Side-chain changes in a minibinder against a Chloracidobacterium Roadblock/LAMTOR2 domain

Target sequence: MTFLELLEGILARVEGSVGIAIMGLDGLAIEQAQVPSKMELGERVALIATSHATLLRNTMRMSSDTGVGALSELTLMSDEFLLVVRLIGREYFIILALSPGGNLGRARFELRKAHLLLEREFV

Starting binder, 72 residues: MKRLRVEAEATIEPPDGGEPLRVRYVGELESDDDDDGEFDYEDPELREKMRAFYRQFLEVLREALEREAAAR

Folding the sequences together gives this model.
């Protein structure tokens, strides 16, 4: 299974999906996919993901410095968009964007599942 | 003026597999745009307001993490 096949499967299974990407915390996109009927918003997933890399690095540093634990997930919810971010190891993350009313619970489940599959690929 | 309510939540997994810590912060993004269309995420002003939202969220997160660490 390729990264693209994985991401496209998630988009198909999660109602309300707009776009999805696997990114490095250095801002480098590894793979991305979008729902064709929502391609303008999907094209912006990489821009949104880049602005999240700094937030994710700062959050990971704070959680590590305090010894409380490791950041695993970040969600943003609003009337205009939903974002679900899942960390993969210490250097990568998946970000999935949904329309309002999208199935957030399914999105979180699918990203957790993808994390387990991808964990062996990244260190 | 257009306002967008945004809720952020971070989930922190403890090293021993105990109950996750969830930290939430709710804020608003404001726009002088009277248009009722979608937010333009490439708009420099909106992006700056998103950065400000994230900075406030990081402050809330830092305080929550420090409180949790002290309680352990």
């Amino acid at each position: 299974m390729t990264f693209l096949e994985l991401l496209e499967g998630i988009l198909a299974r999660v109602e309300g999906s707009v776009g999805i990407a696997i990114m490095g915390l250095d801002g480098l996109a590894i793979e991305q996919a979008q729902v064709p009927s929502k391609m303008e918003l999907g094209e912006r997933v990489a821009l949104i993901a880049t602005s999240h890399a700094t937030l994710l690095r700062n959050t990971m540093r704070m959680s590590s410095d305090t010894g409380v634990g490791a950041l695993s997930e970040l969600t943003l919810m609003s009337d205009e968009f939903l974002l679900v971010v899942r960390l993969i190891g210490r250097e990568y993350f998946i970000i999935l964007a949904l329309s309002p009313g999208g199935n957030l619970g399914r999105a979180r489940f699918e990203l957790r599942k993808a994390h387990l599959l991808l964990e062996r690929e990244f260190v | 003026m257009k306002r967008l309510r945004v809720e952020a939540e971070a989930t922190i997994e403890p090293p021993d597999g105990g109950e996750p810590l969830r930290v939430r912060y709710v804020g608003e993004l404001e726009s002088d745009d009277d248009d009722d269309g979608e937010f333009d995420y490439e708009d420099p002003e909106l992006r700056e307001k998103m950065r400000a939202f994230y900075r406030q969220f990081l402050e809330v997160l830092r305080e929550a993490l420090e409180r949790e660490a002290a309680a352990r």

The site on this Roadblock/LAMTOR2 domain-containing protein comprised an exposed strand, around Ala70 to Ser78, and a neighbouring helix bearing Leu55 and Met62. The binder's first strand paired with the target strand, its helix lay across both elements, and its loop at Phe39 to Glu42 reached target Leu47, Glu80 and Phe81. Nothing here was measured: the structures were modelled, and each effect on binding was judged computationally from the modelled interface.

1. Glu7Ile/Pro15Gln/Glu66Gln/Glu68Lys was predicted to be tolerated, with no gain, so the starting design stayed. Ile7 kept the backbone hydrogen bond to target Met77 and added contact with that residue, while Lys68 rested against target Val68 as glutamate had. Gln15 and Gln66 only grazed the target.

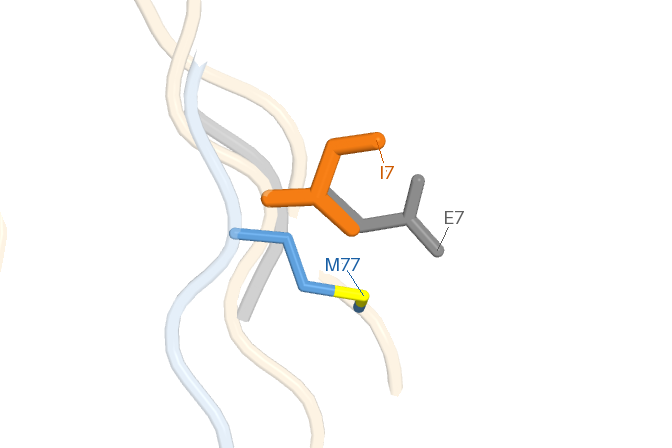
Glu7Ile beside target Met77, with the old side chain gray, the new one orange and target residues blue. Only one of the repeated predictions is pictured each time, with dashes for its possible hydrogen bonds; the text goes by what most predictions agree on, which may be fewer bonds.

2. With Glu38Pro/Tyr54Gln, predicted affinity rose, and this mutant became the best design so far. Pro38 met target Arg44, whereas the glutamate had only brushed target Glu80. Gln54 gave up the tyrosine's contacts with target His52 and Leu76 but kept Leu55. Binder Phe39 and Tyr41 gained hydrogen bonds to target Glu80, so a stiffer, less acidic loop may have seated better, though neither change was tested alone.

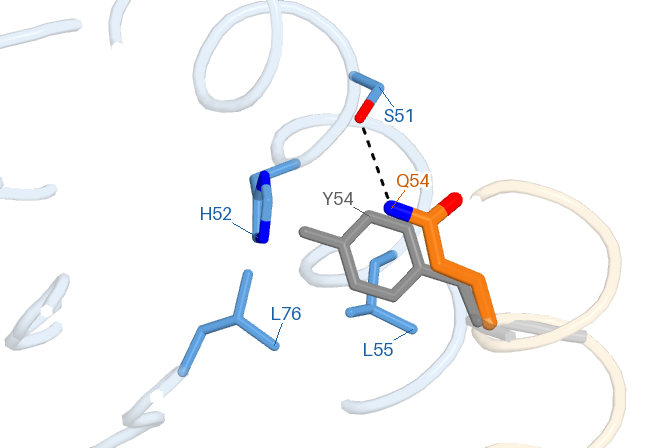
Tyr54Gln with target Ser51, His52, Leu55 and Leu76.

3. Leu4Pro/Phe57Tyr was predicted to bind far more weakly than the best design so far and was dropped. Tyr57 preserved the contacts with target Leu55 and Leu74, but Pro4 lost the leucine's hold on target Ser78 and Glu80, and the loop's hydrogen bonds to Glu80 vanished. Proline suits strands poorly and was the likelier cause.

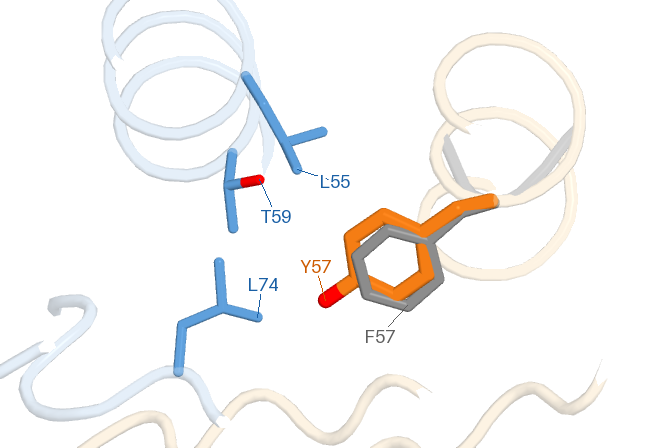
Phe57Tyr with target Leu55, Thr59 and Leu74.

4. Thr11Ile/Glu63Arg left predicted affinity about level and was not kept. Ile11, β-branched like threonine, maintained the backbone bonds to target Ser72 and Glu73 and also leaned on Glu73, suggesting that the hydroxyl was dispensable. Binder position 63 made no lasting contact with either charge.

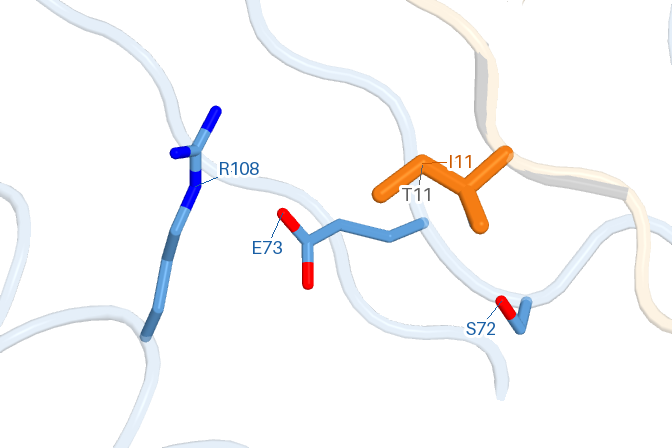
Thr11Ile with target Ser72, Glu73 and Arg108.

5. Pro38Glu/Gln54Leu/Leu58Tyr/Glu68Ile was predicted to be damaging and was discarded. Leu54 reached target His52 and Leu76, and Tyr58 traded target Asn58 and Met62 for Thr59, Leu74 and a hydrogen bond to His52. Ile68 still touched target Val68. However, Glu38 lost target Arg44, and binder Tyr41 lost its bond to target Glu80, so undoing the loop change may have outweighed the added helix contacts.

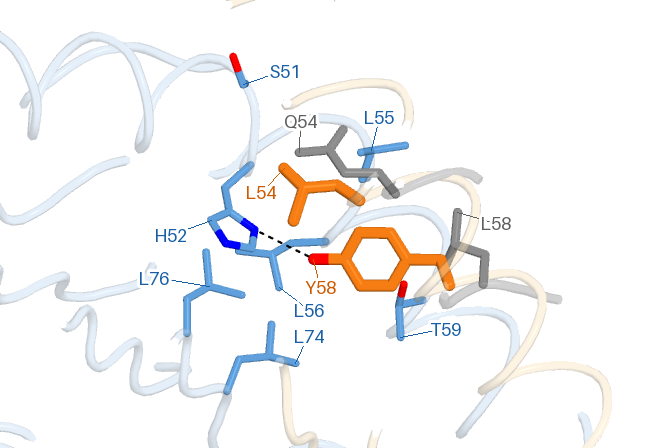
Leu58Tyr and Gln54Leu with target His52, Leu55, Thr59, Leu74 and Leu76.

6. For Glu7Gln/Ile12Pro/Glu13Gln/Glu42Ala, predicted affinity fell sharply, and the mutant was rejected. No reliable bound arrangement emerged. Ile12 had nestled among target Ser63, Val68, Gly69 and Leu71, and a proline there could have distorted the paired strand. The contributions of the other changes, including removal of the Glu42 side chain from target Leu47, could not be separated.

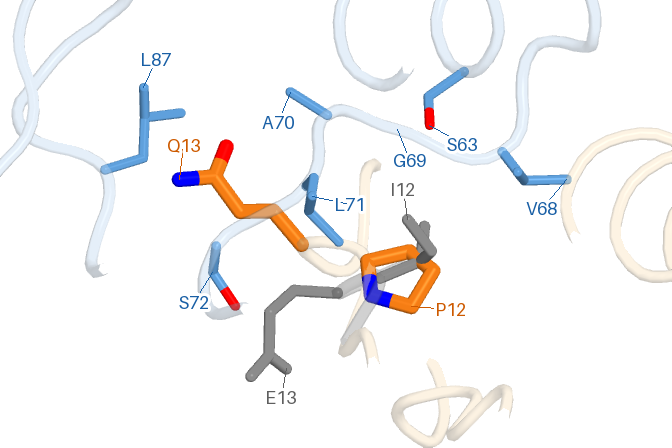
Glu13Gln and Ile12Pro with target Ser63 and Val68 through Ser72.

7. Phe57Trp/Leu58Asp was predicted to be tolerated, leaving the best design so far in place. Trp57 stayed against target Leu55 and exchanged Leu74 contact for a hydrogen bond to Thr59. Asp58 lost most of the leucine's contact with target Leu55, Asn58 and Met62. Either the tryptophan compensated or Leu58 mattered less than its contacts implied.

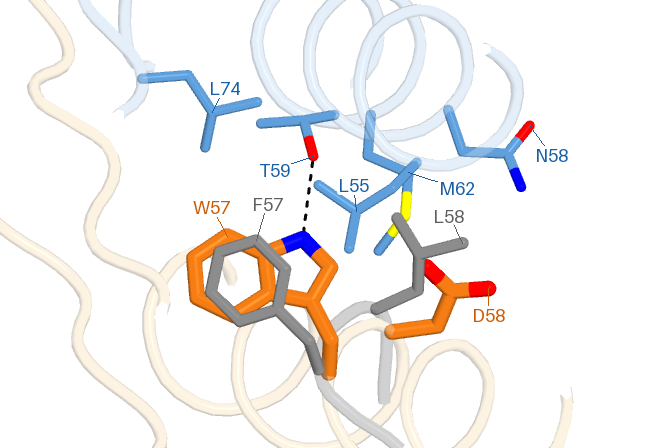
Phe57Trp and Leu58Asp with target Leu55, Asn58, Thr59, Met62 and Leu74.

8. Ala10Leu/Pro14Asn made no appreciable difference to predicted affinity and was set aside. Leu10 filled space beside target Thr59, Leu71 and Leu74 that alanine had scarcely reached, while Asn14 remained peripheral. Contacts with target Leu55, Leu76 and Met77 slipped elsewhere, perhaps cancelling any benefit.

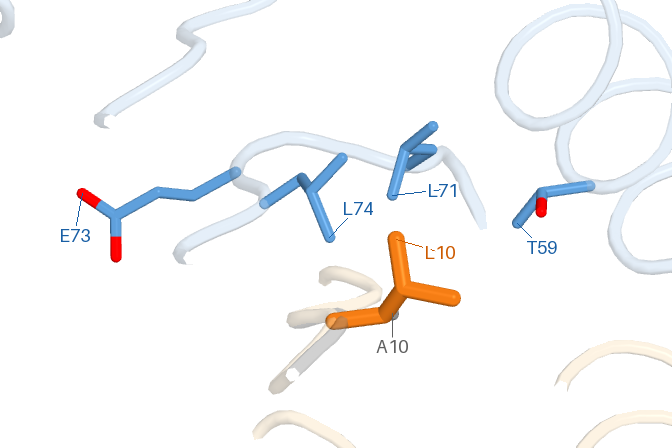
Ala10Leu with target Thr59, Leu71, Glu73 and Leu74.

9. Thr11Asn/Phe39Ser/Tyr41Asn/Glu68Trp was predicted to be severely damaging and went no further. Asn11 retained the strand pairing and added a hydrogen bond to target Glu73, and Trp68 still met target Val68. Ser39 and Asn41, however, let go of the target. Their aromatic predecessors had between them covered target Arg44, Leu47, Ile48, Glu80 and Phe81, a surface that small polar side chains probably could not fill.

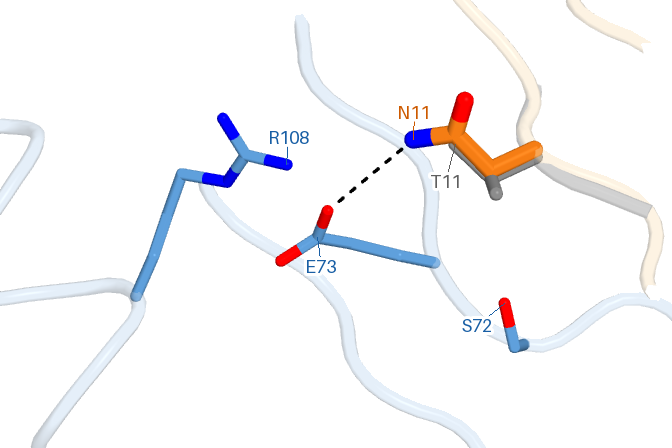
Thr11Asn with target Ser72, Glu73 and Arg108.

10. Predicted affinity fell with Arg3Leu/Glu13Lys/Arg22Tyr/Tyr41Lys, which was not retained. Lys13 lost the hydrogen bond to target Ser72 and brought a positive charge near target Arg86. Lys41 replaced the tyrosine's broad contact with just a backbone bond to target Arg44. Both were plausible costs, whereas Leu3 and Tyr22 stayed clear of the target.

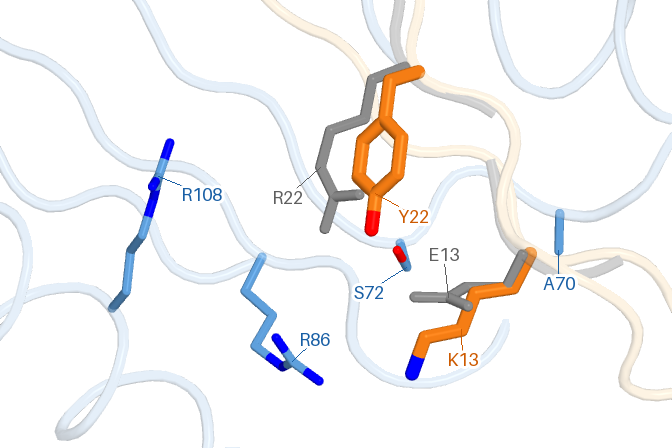
Glu13Lys and Arg22Tyr with target Ala70, Ser72, Arg86 and Arg108.

11. Ala8Val/Ala69Arg was predicted to be advantageous and became the best design so far, carrying Pro38 and Gln54 with it. Val8 reached target Leu74, where alanine had only skimmed Thr75 and Leu76. Arg69, like the alanine before it, hardly met target Thr66 and Val68. A strand-favoring hydrophobic residue against Leu74 was the more apparent explanation, although it was not isolated.

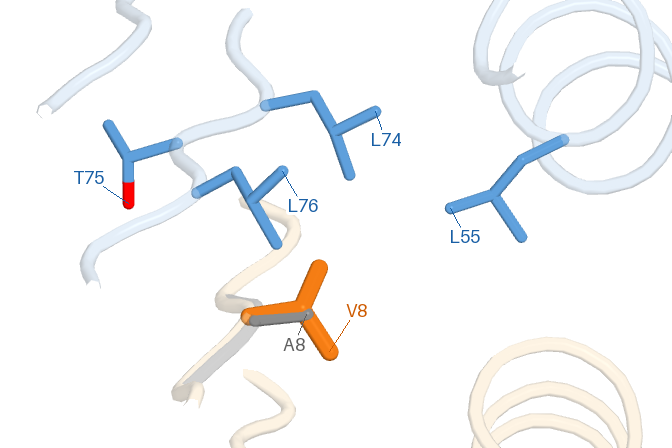
Ala8Val with target Leu55, Leu74, Thr75 and Leu76.

12. Met1Ser/Thr11Val/Pro15Val/Val26Ala was predicted to bind more tightly and took over as the best design so far. Val15, which has the backbone NH that proline lacks, hydrogen-bonded to the backbone of target Val68, extending the strand pairing. Val11 added contact with target Glu73, as isoleucine had done without benefit. Positions 1 and 26 lay off the interface, but binder Arg5 gained a salt bridge to target Asp79, and Gln54 a hydrogen bond to target Ser51. The longer pairing may have helped, though the gain belonged to the whole set.

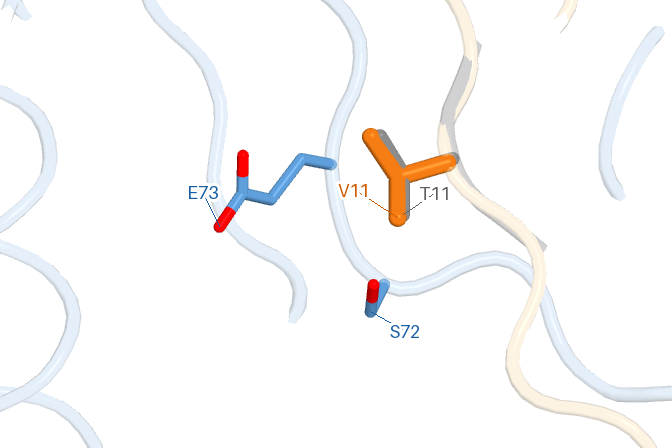
Thr11Val with target Ser72 and Glu73.

13. Glu9Ser/Glu13Met/Phe39Tyr/Phe57Arg brought a steep fall in predicted affinity and was abandoned. The complex could not be modelled with confidence. The changes removed the side chains that had formed a salt bridge to target Arg108 (Glu9) and a hydrogen bond to target Ser72 (Glu13), and put a charge where Phe57 had met target Leu55 and Leu74. Any of these could have contributed.

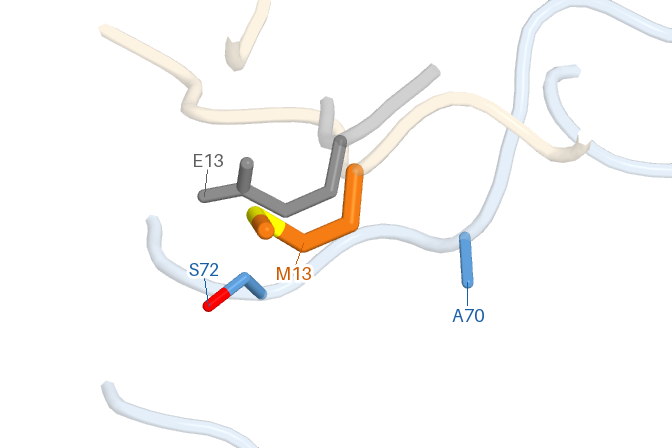
Glu13Met with target Ala70 and Ser72.

14. Glu7Phe/Phe57Leu was predicted to bind more weakly and was not adopted. Phe7 made the same contacts with target Met77 as glutamate, but the smaller Leu57 no longer reached target Leu74. Binder Arg5 also lost its backbone bond to target Asp79, and Glu13 its bond to target Ser72, suggesting a looser fit along the strand.

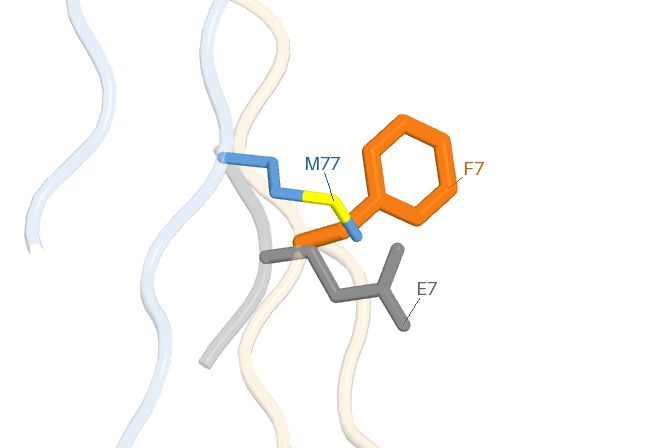
Glu7Phe beside target Met77.

15. Glu7Val/Glu9Trp was predicted to be highly damaging, and the best design so far stood. No dependable binding mode was found. Since the similar isoleucine had been tolerated at position 7, suspicion fell on Trp9, which was bulky and could not replace the glutamate's salt bridge to target Arg108.

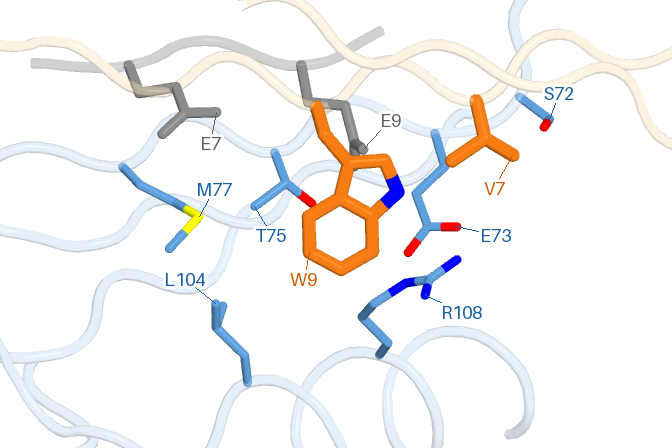
Glu9Trp and Glu7Val with target Glu73, Thr75, Met77, Leu104 and Arg108.

16. Glu7Phe/Glu13Thr/Pro14Lys/Tyr41Lys lowered predicted affinity and was not carried forward. Phe7 held target Met77, Thr13 kept hydrogen bonds to target Ala70 and Ser72, and Lys14 gained contact with target Val68. Lys41, though, merely brushed target Leu47, and neighbouring binder residues 38, 39 and 42 lost interactions too, again implicating loss of the tyrosine.

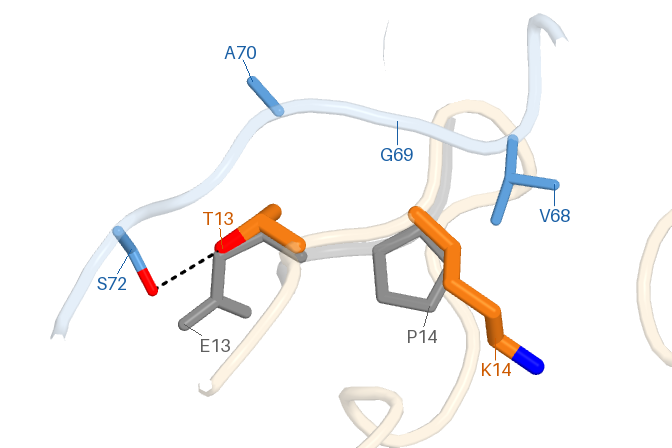
Glu13Thr and Pro14Lys with target Val68, Gly69, Ala70 and Ser72.

The best design overall was mutant 12, carrying Met1Ser/Ala8Val/Thr11Val/Pro15Val/Val26Ala/Glu38Pro/Tyr54Gln/Ala69Arg. It had a confidently modelled interface and was predicted to bind far more tightly than the starting design.

Final binder: SKRLRVEVEAVIEPVDGGEPLRVRYAGELESDDDDDGPFDYEDPELREKMRAFQRQFLEVLREALERERAAR

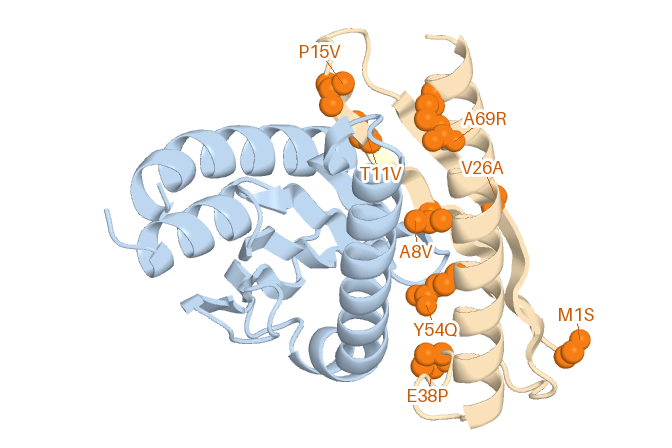
The final complex, with the target pale blue, the binder pale orange and side chains that differ from the start as orange spheres.

The predictions favored a binder strand paired with the target from Val68 to Asp79, with valines at binder positions 8, 11 and 15 and hydrophobic Leu4 and Ile12. They also favored Arg5 opposite target Asp79, Glu9 opposite target Arg108 and Glu13 beside target Ser72. In the binder loop, they favored Pro38 and the aromatic Phe39 and Tyr41 against target Arg44, Ile48, Glu80 and Phe81. In the helix, they favored Gln54 near target Ser51 and an aromatic residue at 57 against target Leu55, while the untested Leu61 and Leu65 covered target Met62.

Because changes always came in groups, these preferences remained inferences. On that basis, the predictions argued against proline at binder positions 4 and 12, replacing Glu9, lysine at 13 near target Arg86, and exchanging the loop aromatics for small or charged side chains.